A tryptophan sits on a loop of our target, and with a second tryptophan on a strand it gives the binding site an aromatic patch. The protein is 2-amino-4-hydroxy-6-hydroxymethyldihydropteridine pyrophosphokinase from Prevotellaceae, and our binder is a 92-residue minibinder. All the structures and binding outcomes here come from computation, and none has been measured.

Here is the target: MKHKVIIALGSNYLQAVHIRWASERLAHLLDDCHYSRMLWTADVKGSGKWYMNRLVAGSTTLSAEQLQQLLKETEAETGRSHKRVTIDLDLMQYDSQRYHEKDWQRRYITDIINDIL

And here is the starting binder: MSEEDRQEIIEIAELLLAALEKGNARYAYDILVDLVYSLDREEYKKMSPEVREVAKKLRKIAEETGYMGYLPPAYAAETKKLVKKLIKLLKQ

In silico complex, binder last:
């Protein structure tokens, strides 16, 4: 059974490189991928770094937990750290279930979500 | 410009140079985009006229190649010259 998912991508280091890399990886992990435009946002924690963000919609036969584990493994491939975020991959929605609920009001979601609806 | 910011720019520029030397035209384009954005920060715009001129030329290349998403050979050659100059300027 295929489940519809939305994944948020973020990067604050070599942002275009890592967002493209992650987009290609997700195209192999998910079915029927489509992508929002890329969006530059300021880091809300005041680090002085900028993020590039993207949303990806697709389908999976995996459970949400299995998908989250694959996303964590994919993040780890790039040497991600707290300071140098090569890539963050966050499961935002799995069928009707939302994750990171407080973030759904933030600009990195609201500005680009309509690109994938 | 902080020493951390300057060193980060040098890192990105050296990665771009390596990608250009290997002929990785799409990867090089993505690094060029990241480099151009990094050079567009306000504190960096106060740097030497030579650095600002190189940054302007790199931005123009990124703008002209953006619809393709990779650096064709002539653009790659020019970018290589500009990146070498940028690295030299930033290390002096």
């Amino acid at each position: 059974m295929k489940h519809k998912v939305i994944i948020a991508l973020g990067s604050n280091y070599l942002q275009a490189v890592h967002i493209r890399w992650a987009s290609e990886r997700l195209a192999h992990l998910l079915d029927d991928c489509h992508y929002s435009r890329m969006l530059w946002t300021a880091d809300v924690k005041g680090s002085g770094k900028w993020y590039m963000n993207r949303l990806v919609a697709g389908s999976t036969t995996l459970s949400a937990e299995q998908l989250q584990q694959l996303l964590k493994e994919t993040e780890a491939e790039t040497g991600r750290s707290h300071k140098r975020v090569t890539i963050d991959l966050d499961l935002m929605q799995y069928d009707s279930q939302r994750y990171h609920e407080k973030d759904w009001q933030r600009r990195y979601i609201t500005d680009i979500i309509n690109d994938i609806l | 410009m902080s020493e951390e910011d300057r060193q980060e720019i040098i890192e990105i520029a050296e990665l771009l140079l390596a990608a250009l030397e290997k002929g990785n035209a799409r990867y090089a384009y993505d690094i060029l985009v990241d480099l151009v954005y990094s050079l567009d920060r306000e504190e960096y715009k106060k740097m030497s006229p030579e650095v600002r001129e190189v940054a302007k030329k790199l931005r123009k290349i990124a703008e002209e190649t953006g619809y393709m998403g990779y650096l064709p050979p002539a653009y790659a050659a020019e970018t290589k010259k500009l990146v070498k100059k940028l690295i030299k300027l930033l290390k002096q």

The binder's first helix meets the target's loop residues Y13, L14, K83 and R84. Its second helix runs along target helix residues Q15, A16, V17 and R20 and reaches those tryptophans, W40 and W50. Every swap is made in the binder, on the best design so far, which we call the template.

## Mutant 1: D30E

We begin in helix 2, where D30 rests against target A16, V17 and R20 and forms a salt bridge with that arginine. By the model's reckoning, D30E is a weaker binder than the template. It has no reliable pose, so we can only suspect that the extra methylene misplaces the charge.

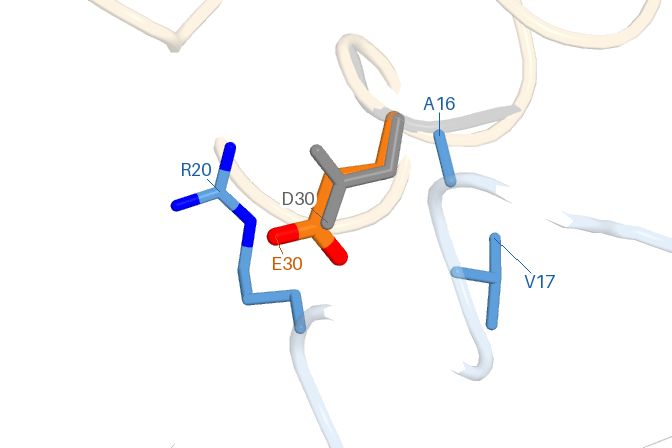
D30E is laid onto the earlier pose, with the old side chain gray, the new one orange, and target A16, V17 and R20 blue. These views use one predicted model apiece and draw its polar contacts as dashes; the discussion ignores those that don't recur across predictions.

## Mutant 2: Y37R

Further along helix 2, Y37 lies against both target tryptophans. In silico, Y37R should raise affinity greatly, and it becomes the template. Arginine keeps both contacts, plausibly by offering its positive charge to the aromatic rings. Binder D40 and R41 gain hydrogen bonds to target W50 and G48, respectively, while binder R26 and V33 lose contacts.

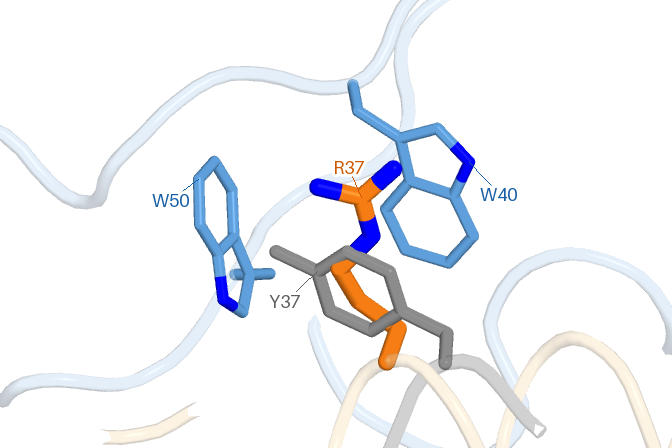
Y37R is shown with target W40 and W50.

## Mutant 3: D34S

D34, also in helix 2, touches target L14, Q15 and A16 and hydrogen-bonds to the backbone from Q15 to V17. Predicted affinity following D34S turns out higher, so we carry it forward. Serine bonds to both backbone and side chain of Q15, and binder I31 now reaches L14. Perhaps a small, neutral residue costs less to bury here.

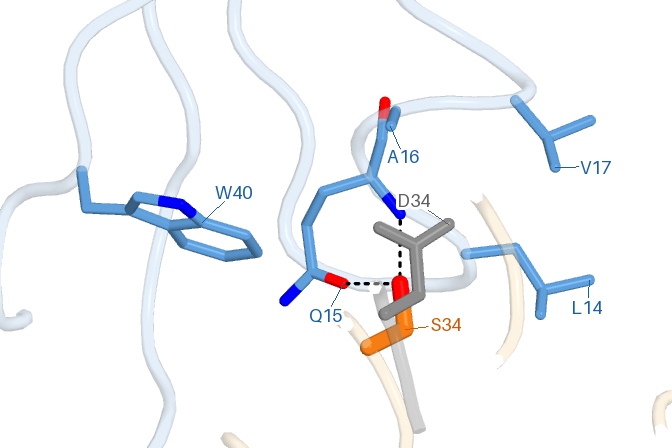
D34S is shown with target L14, Q15, A16, V17 and W40.

## Mutant 4: E8I/I12E/Y27D/D40E

In helix 1, E8 touches target Y13 and pairs with K49 and R84, while I12 covers target Y13 and L14. Y27 in helix 2 meets target V17, and the backbone of loop residue D40 bonds to target W50. The model reckons this mutant far weaker than the template. The salt bridges from position 8, the V17 contact from 27 and the hydrogen bond from 40 all disappear, and E12 puts charge against a hydrophobic patch. Any of these could contribute.

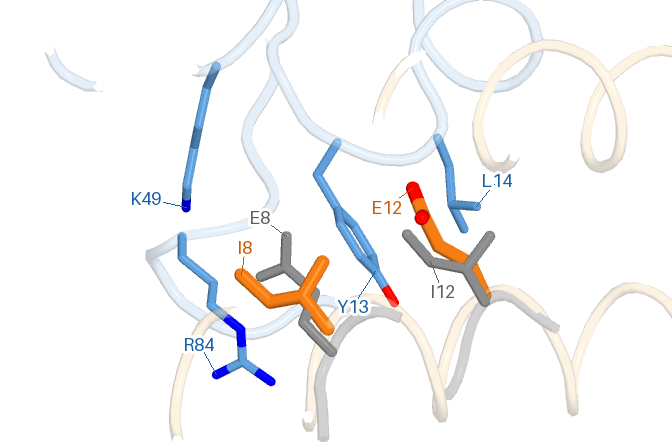
E8I and I12E are shown with target Y13, L14, K49 and R84.

## Mutant 5: Y44E

Y44, in helix 3, has no lasting contact with the target. In silico, Y44E should leave affinity about where it is, and the template stays. Glutamate finds no partner either, though some neighbouring contacts shift.

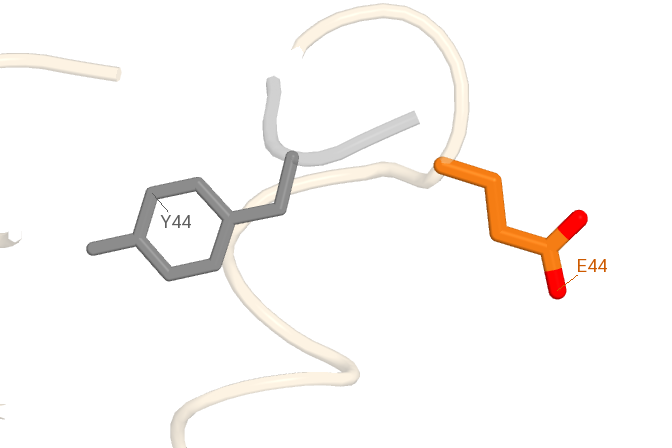
Y44E is shown with the old binder laid onto the new pose and no target residue close enough to draw.

## Mutant 6: L39R

L39, in the loop after helix 2, also lacks a steady partner. Computed affinity following L39R turns out lower. Arginine gains no contact, binder R41 loses its hydrogen bonds to the backbone of target S47 and G48, and binder S34 trades one bond for another. The effect may be indirect, through the loop's shape.

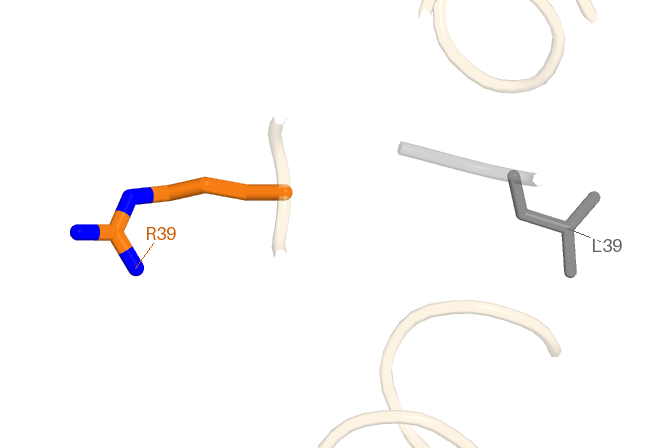
L39R is shown with the old binder laid onto the new pose and no target residue in range.

## Mutant 7: R26S

R26 in helix 2 starts out beside target R20, but has no stable contact in this template. By the model's reckoning, R26S binds about as well, and we leave it behind. Serine makes no contact either, which suggests little is at stake.

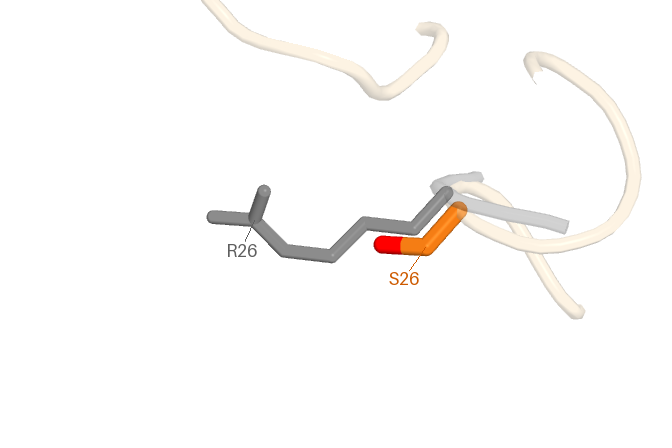
R26S is shown with no target residue near enough to draw.

## Mutant 8: E8L/L15F/R37I/D40N

Recall that E8 pairs with target K49 and R84, R37 lies on the tryptophans, and D40 bonds to target W50. L15, in helix 1, touches target L14. In silico, these swaps should lower affinity sharply. The new residues at 8, 15 and 37 still pack, but L8 forms no salt bridges and N40 only grazes W50. This mutant alone cannot tell us which change matters.

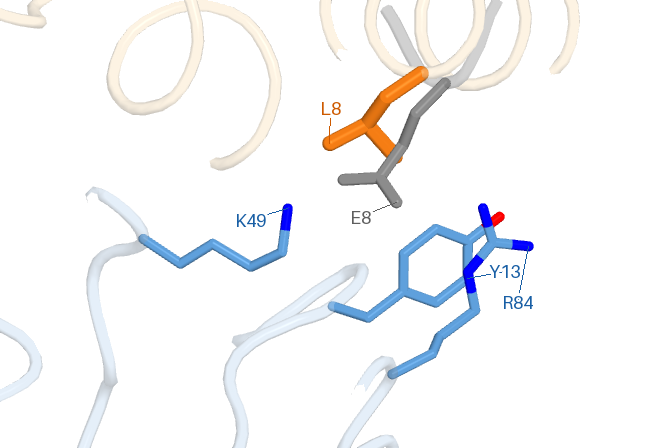
E8L is shown with target Y13, K49 and R84.

## Mutant 9: V33F

V33 in helix 2 currently leans on target W40. Modelled affinity following V33F turns out lower. Phenylalanine touches the same tryptophan, so the contacts don't explain the loss, though the ring may be too bulky.

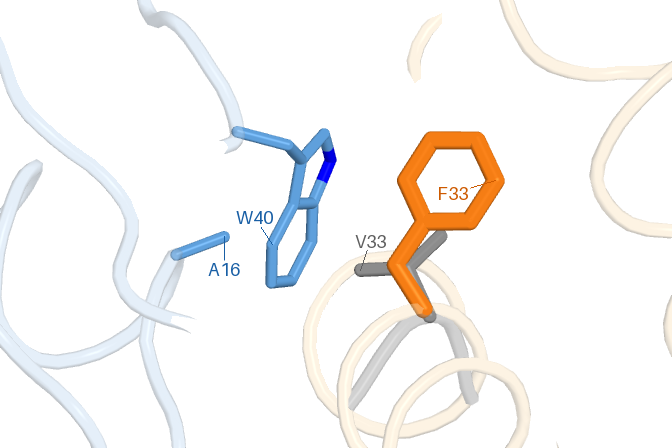
V33F is shown with target A16 and W40.

## Mutant 10: R37I

Now R37, which lies against target W40 and W50, changes on its own. The model makes R37I a far weaker binder than the template. Isoleucine still touches both rings, so hydrophobic contact alone seems insufficient. This swap could account for much of the loss in mutant 8.

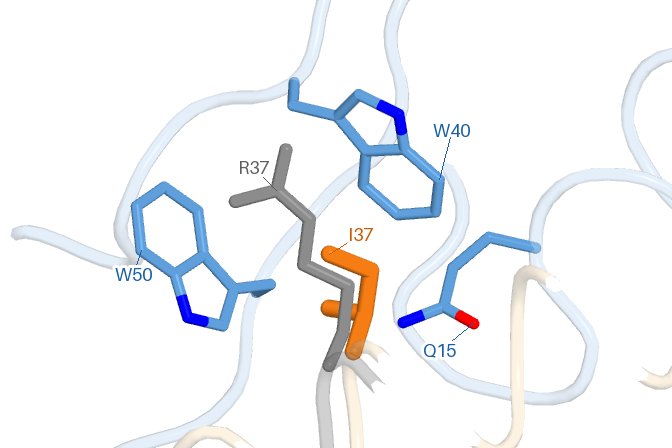
R37I is shown with target Q15, W40 and W50.

## Mutant 11: Y70V

Y70 sits in a binder loop with no regular target contact. In silico, Y70V should hardly alter affinity, and the template stands. Valine likewise stays off the target, and a renewed contact between binder R26 and target R20 brings no evident benefit.

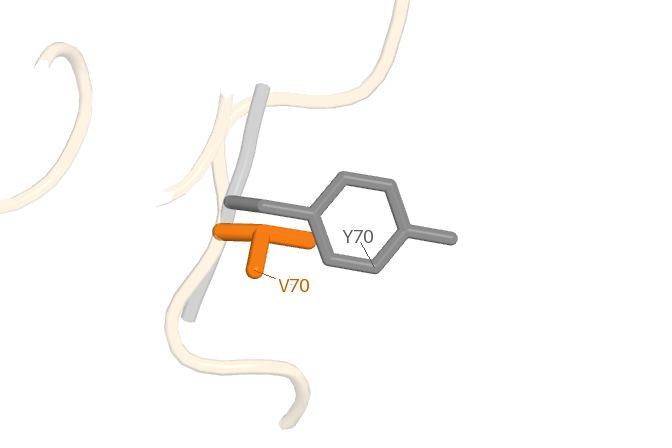
Y70V is shown with no target residue close enough to appear.

## Mutant 12: R37D

We return to R37 on the tryptophans and reverse its charge. Predicted affinity following R37D turns out much lower. Aspartate touches both rings and bonds to target Q15, but binder D40 and R41 lose contacts with the target's loop. Tyrosine, isoleucine and aspartate all trail arginine, which points to its positive charge, its reach, or both.

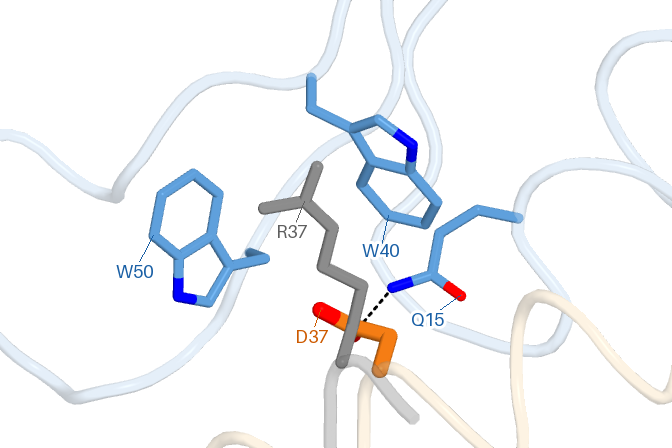
R37D is shown with target Q15, W40 and W50.

## Mutant 13: E11K

In helix 1, E11 hydrogen-bonds to target Y13 and forms a salt bridge with target R84. By the model's reckoning, E11K binds more weakly than the template. Both interactions go, and lysine puts a positive charge beside R84, probably repelling it.

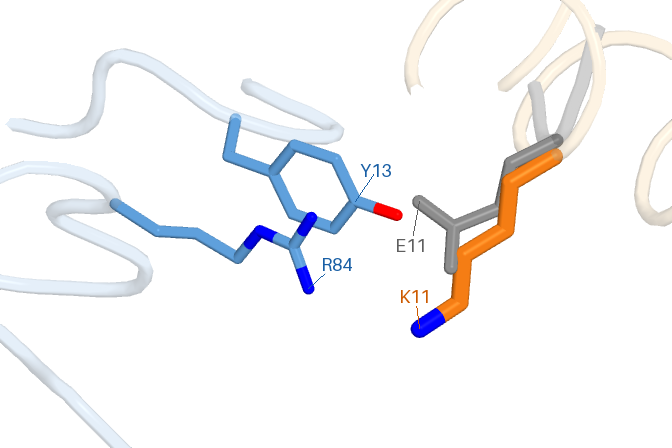
E11K is shown with target Y13 and R84.

## Mutant 14: Y27R/S38G/L39R/G66E

Y27 rests on target V17. S38 at the end of helix 2, L39 in the loop and G66 in helix 4 have no steady partners. In silico, this combination should raise affinity, and it becomes the template.

The backbone of G38 now hydrogen-bonds to target Q15 and to the backbone of W50, and binder D40 gains a backbone bond to target G48. Meanwhile R27 only brushes V17, R39 sits near the like charge of target K49, E66 has no partner, and binder R37 keeps W40 but loses W50. Glycine may let the backbones approach, but no mutant isolates it. Notice that L39R, unfavourable alone, comes along.

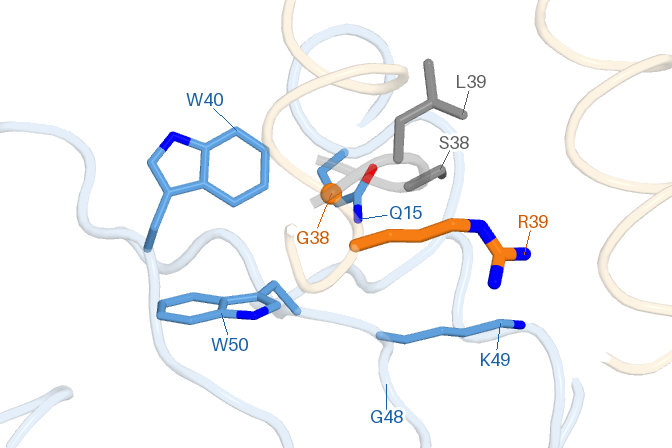
S38G and L39R are shown with target Q15, W40, G48, K49 and W50, the old binder laid onto the new pose.

## Mutant 15: R39E

So R39 now lies near target K49, positive beside positive. Computed affinity following R39E turns out far lower. Glutamate forms no salt bridge, binder G38 loses both hydrogen bonds, and binder E8 loses its pairing with target R84. As in mutant 6, this position seems to act through how the loop sits.

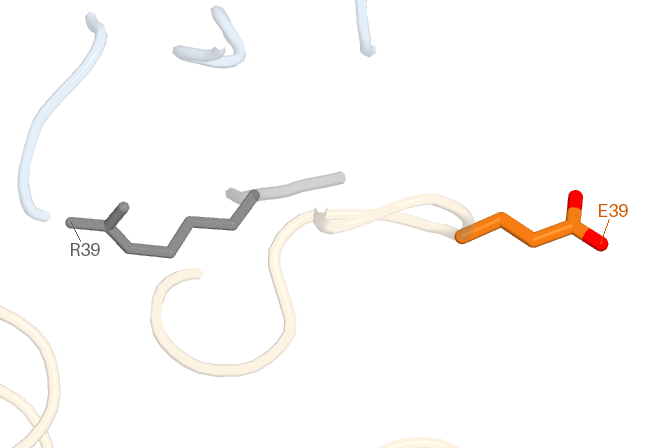
R39E is shown with the old binder laid onto the new pose and no target residue within drawing range.

## Mutant 16: D30K

D30 still touches target A16 and V17 and pairs with R20. The model reckons D30K a much weaker binder than the template. Lysine packs against all three, but the salt bridge is gone, and binder R26 loses touch with R20. Taken with D30E, this suggests that both charge and length matter.

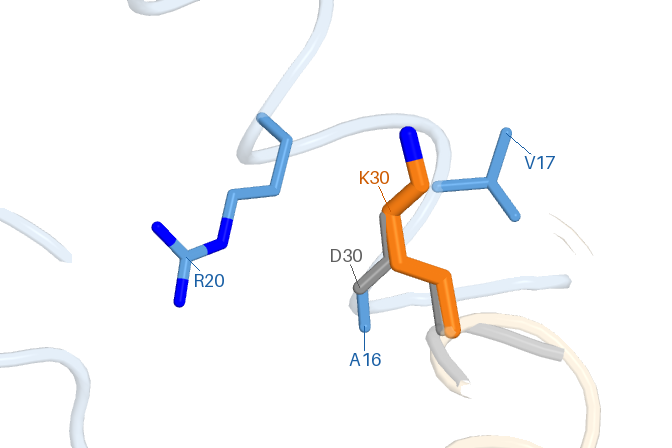
D30K is shown with target A16, V17 and R20.

## What this target wants

Our best design is mutant 14, which carries Y27R/D34S/Y37R/S38G/L39R/G66E and is predicted to bind far better than the start.

Here is its sequence: MSEEDRQEIIEIAELLLAALEKGNARRAYDILVSLVRGRDREEYKKMSPEVREVAKKLRKIAEETEYMGYLPPAYAAETKKLVKKLIKLLKQ

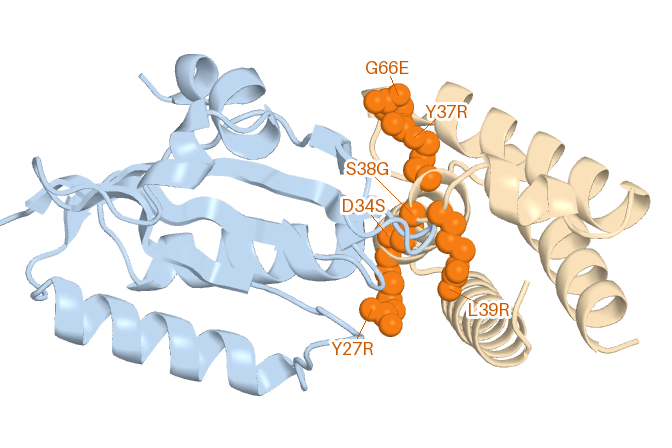
The final complex shows the target in pale blue and the binder in pale orange, with side chains that differ from the start as orange spheres.

What should you take away? The predictions favor arginine at binder position 37 against the tryptophan patch, a small, neutral serine at 34 beside target Q15, and aspartate at 30 facing target R20. In helix 1 they favor glutamate at 11 for target Y13 and R84. With less certainty, because these positions change only in groups, they support glutamate at 8, aliphatic residues at 12 and 15 over target L14, and glycine at 38 with aspartate at 40 along the target's W50 loop.

Binder positions 26, 44 and 70 tolerate the swaps tried. The predictions argue against lysine at 11 or 30, a longer acid at 30, phenylalanine at 33, and isoleucine or aspartate at 37. They also disfavor glutamate at 39, even with a target lysine nearby, so judge that position together with the backbone hydrogen bonds around it.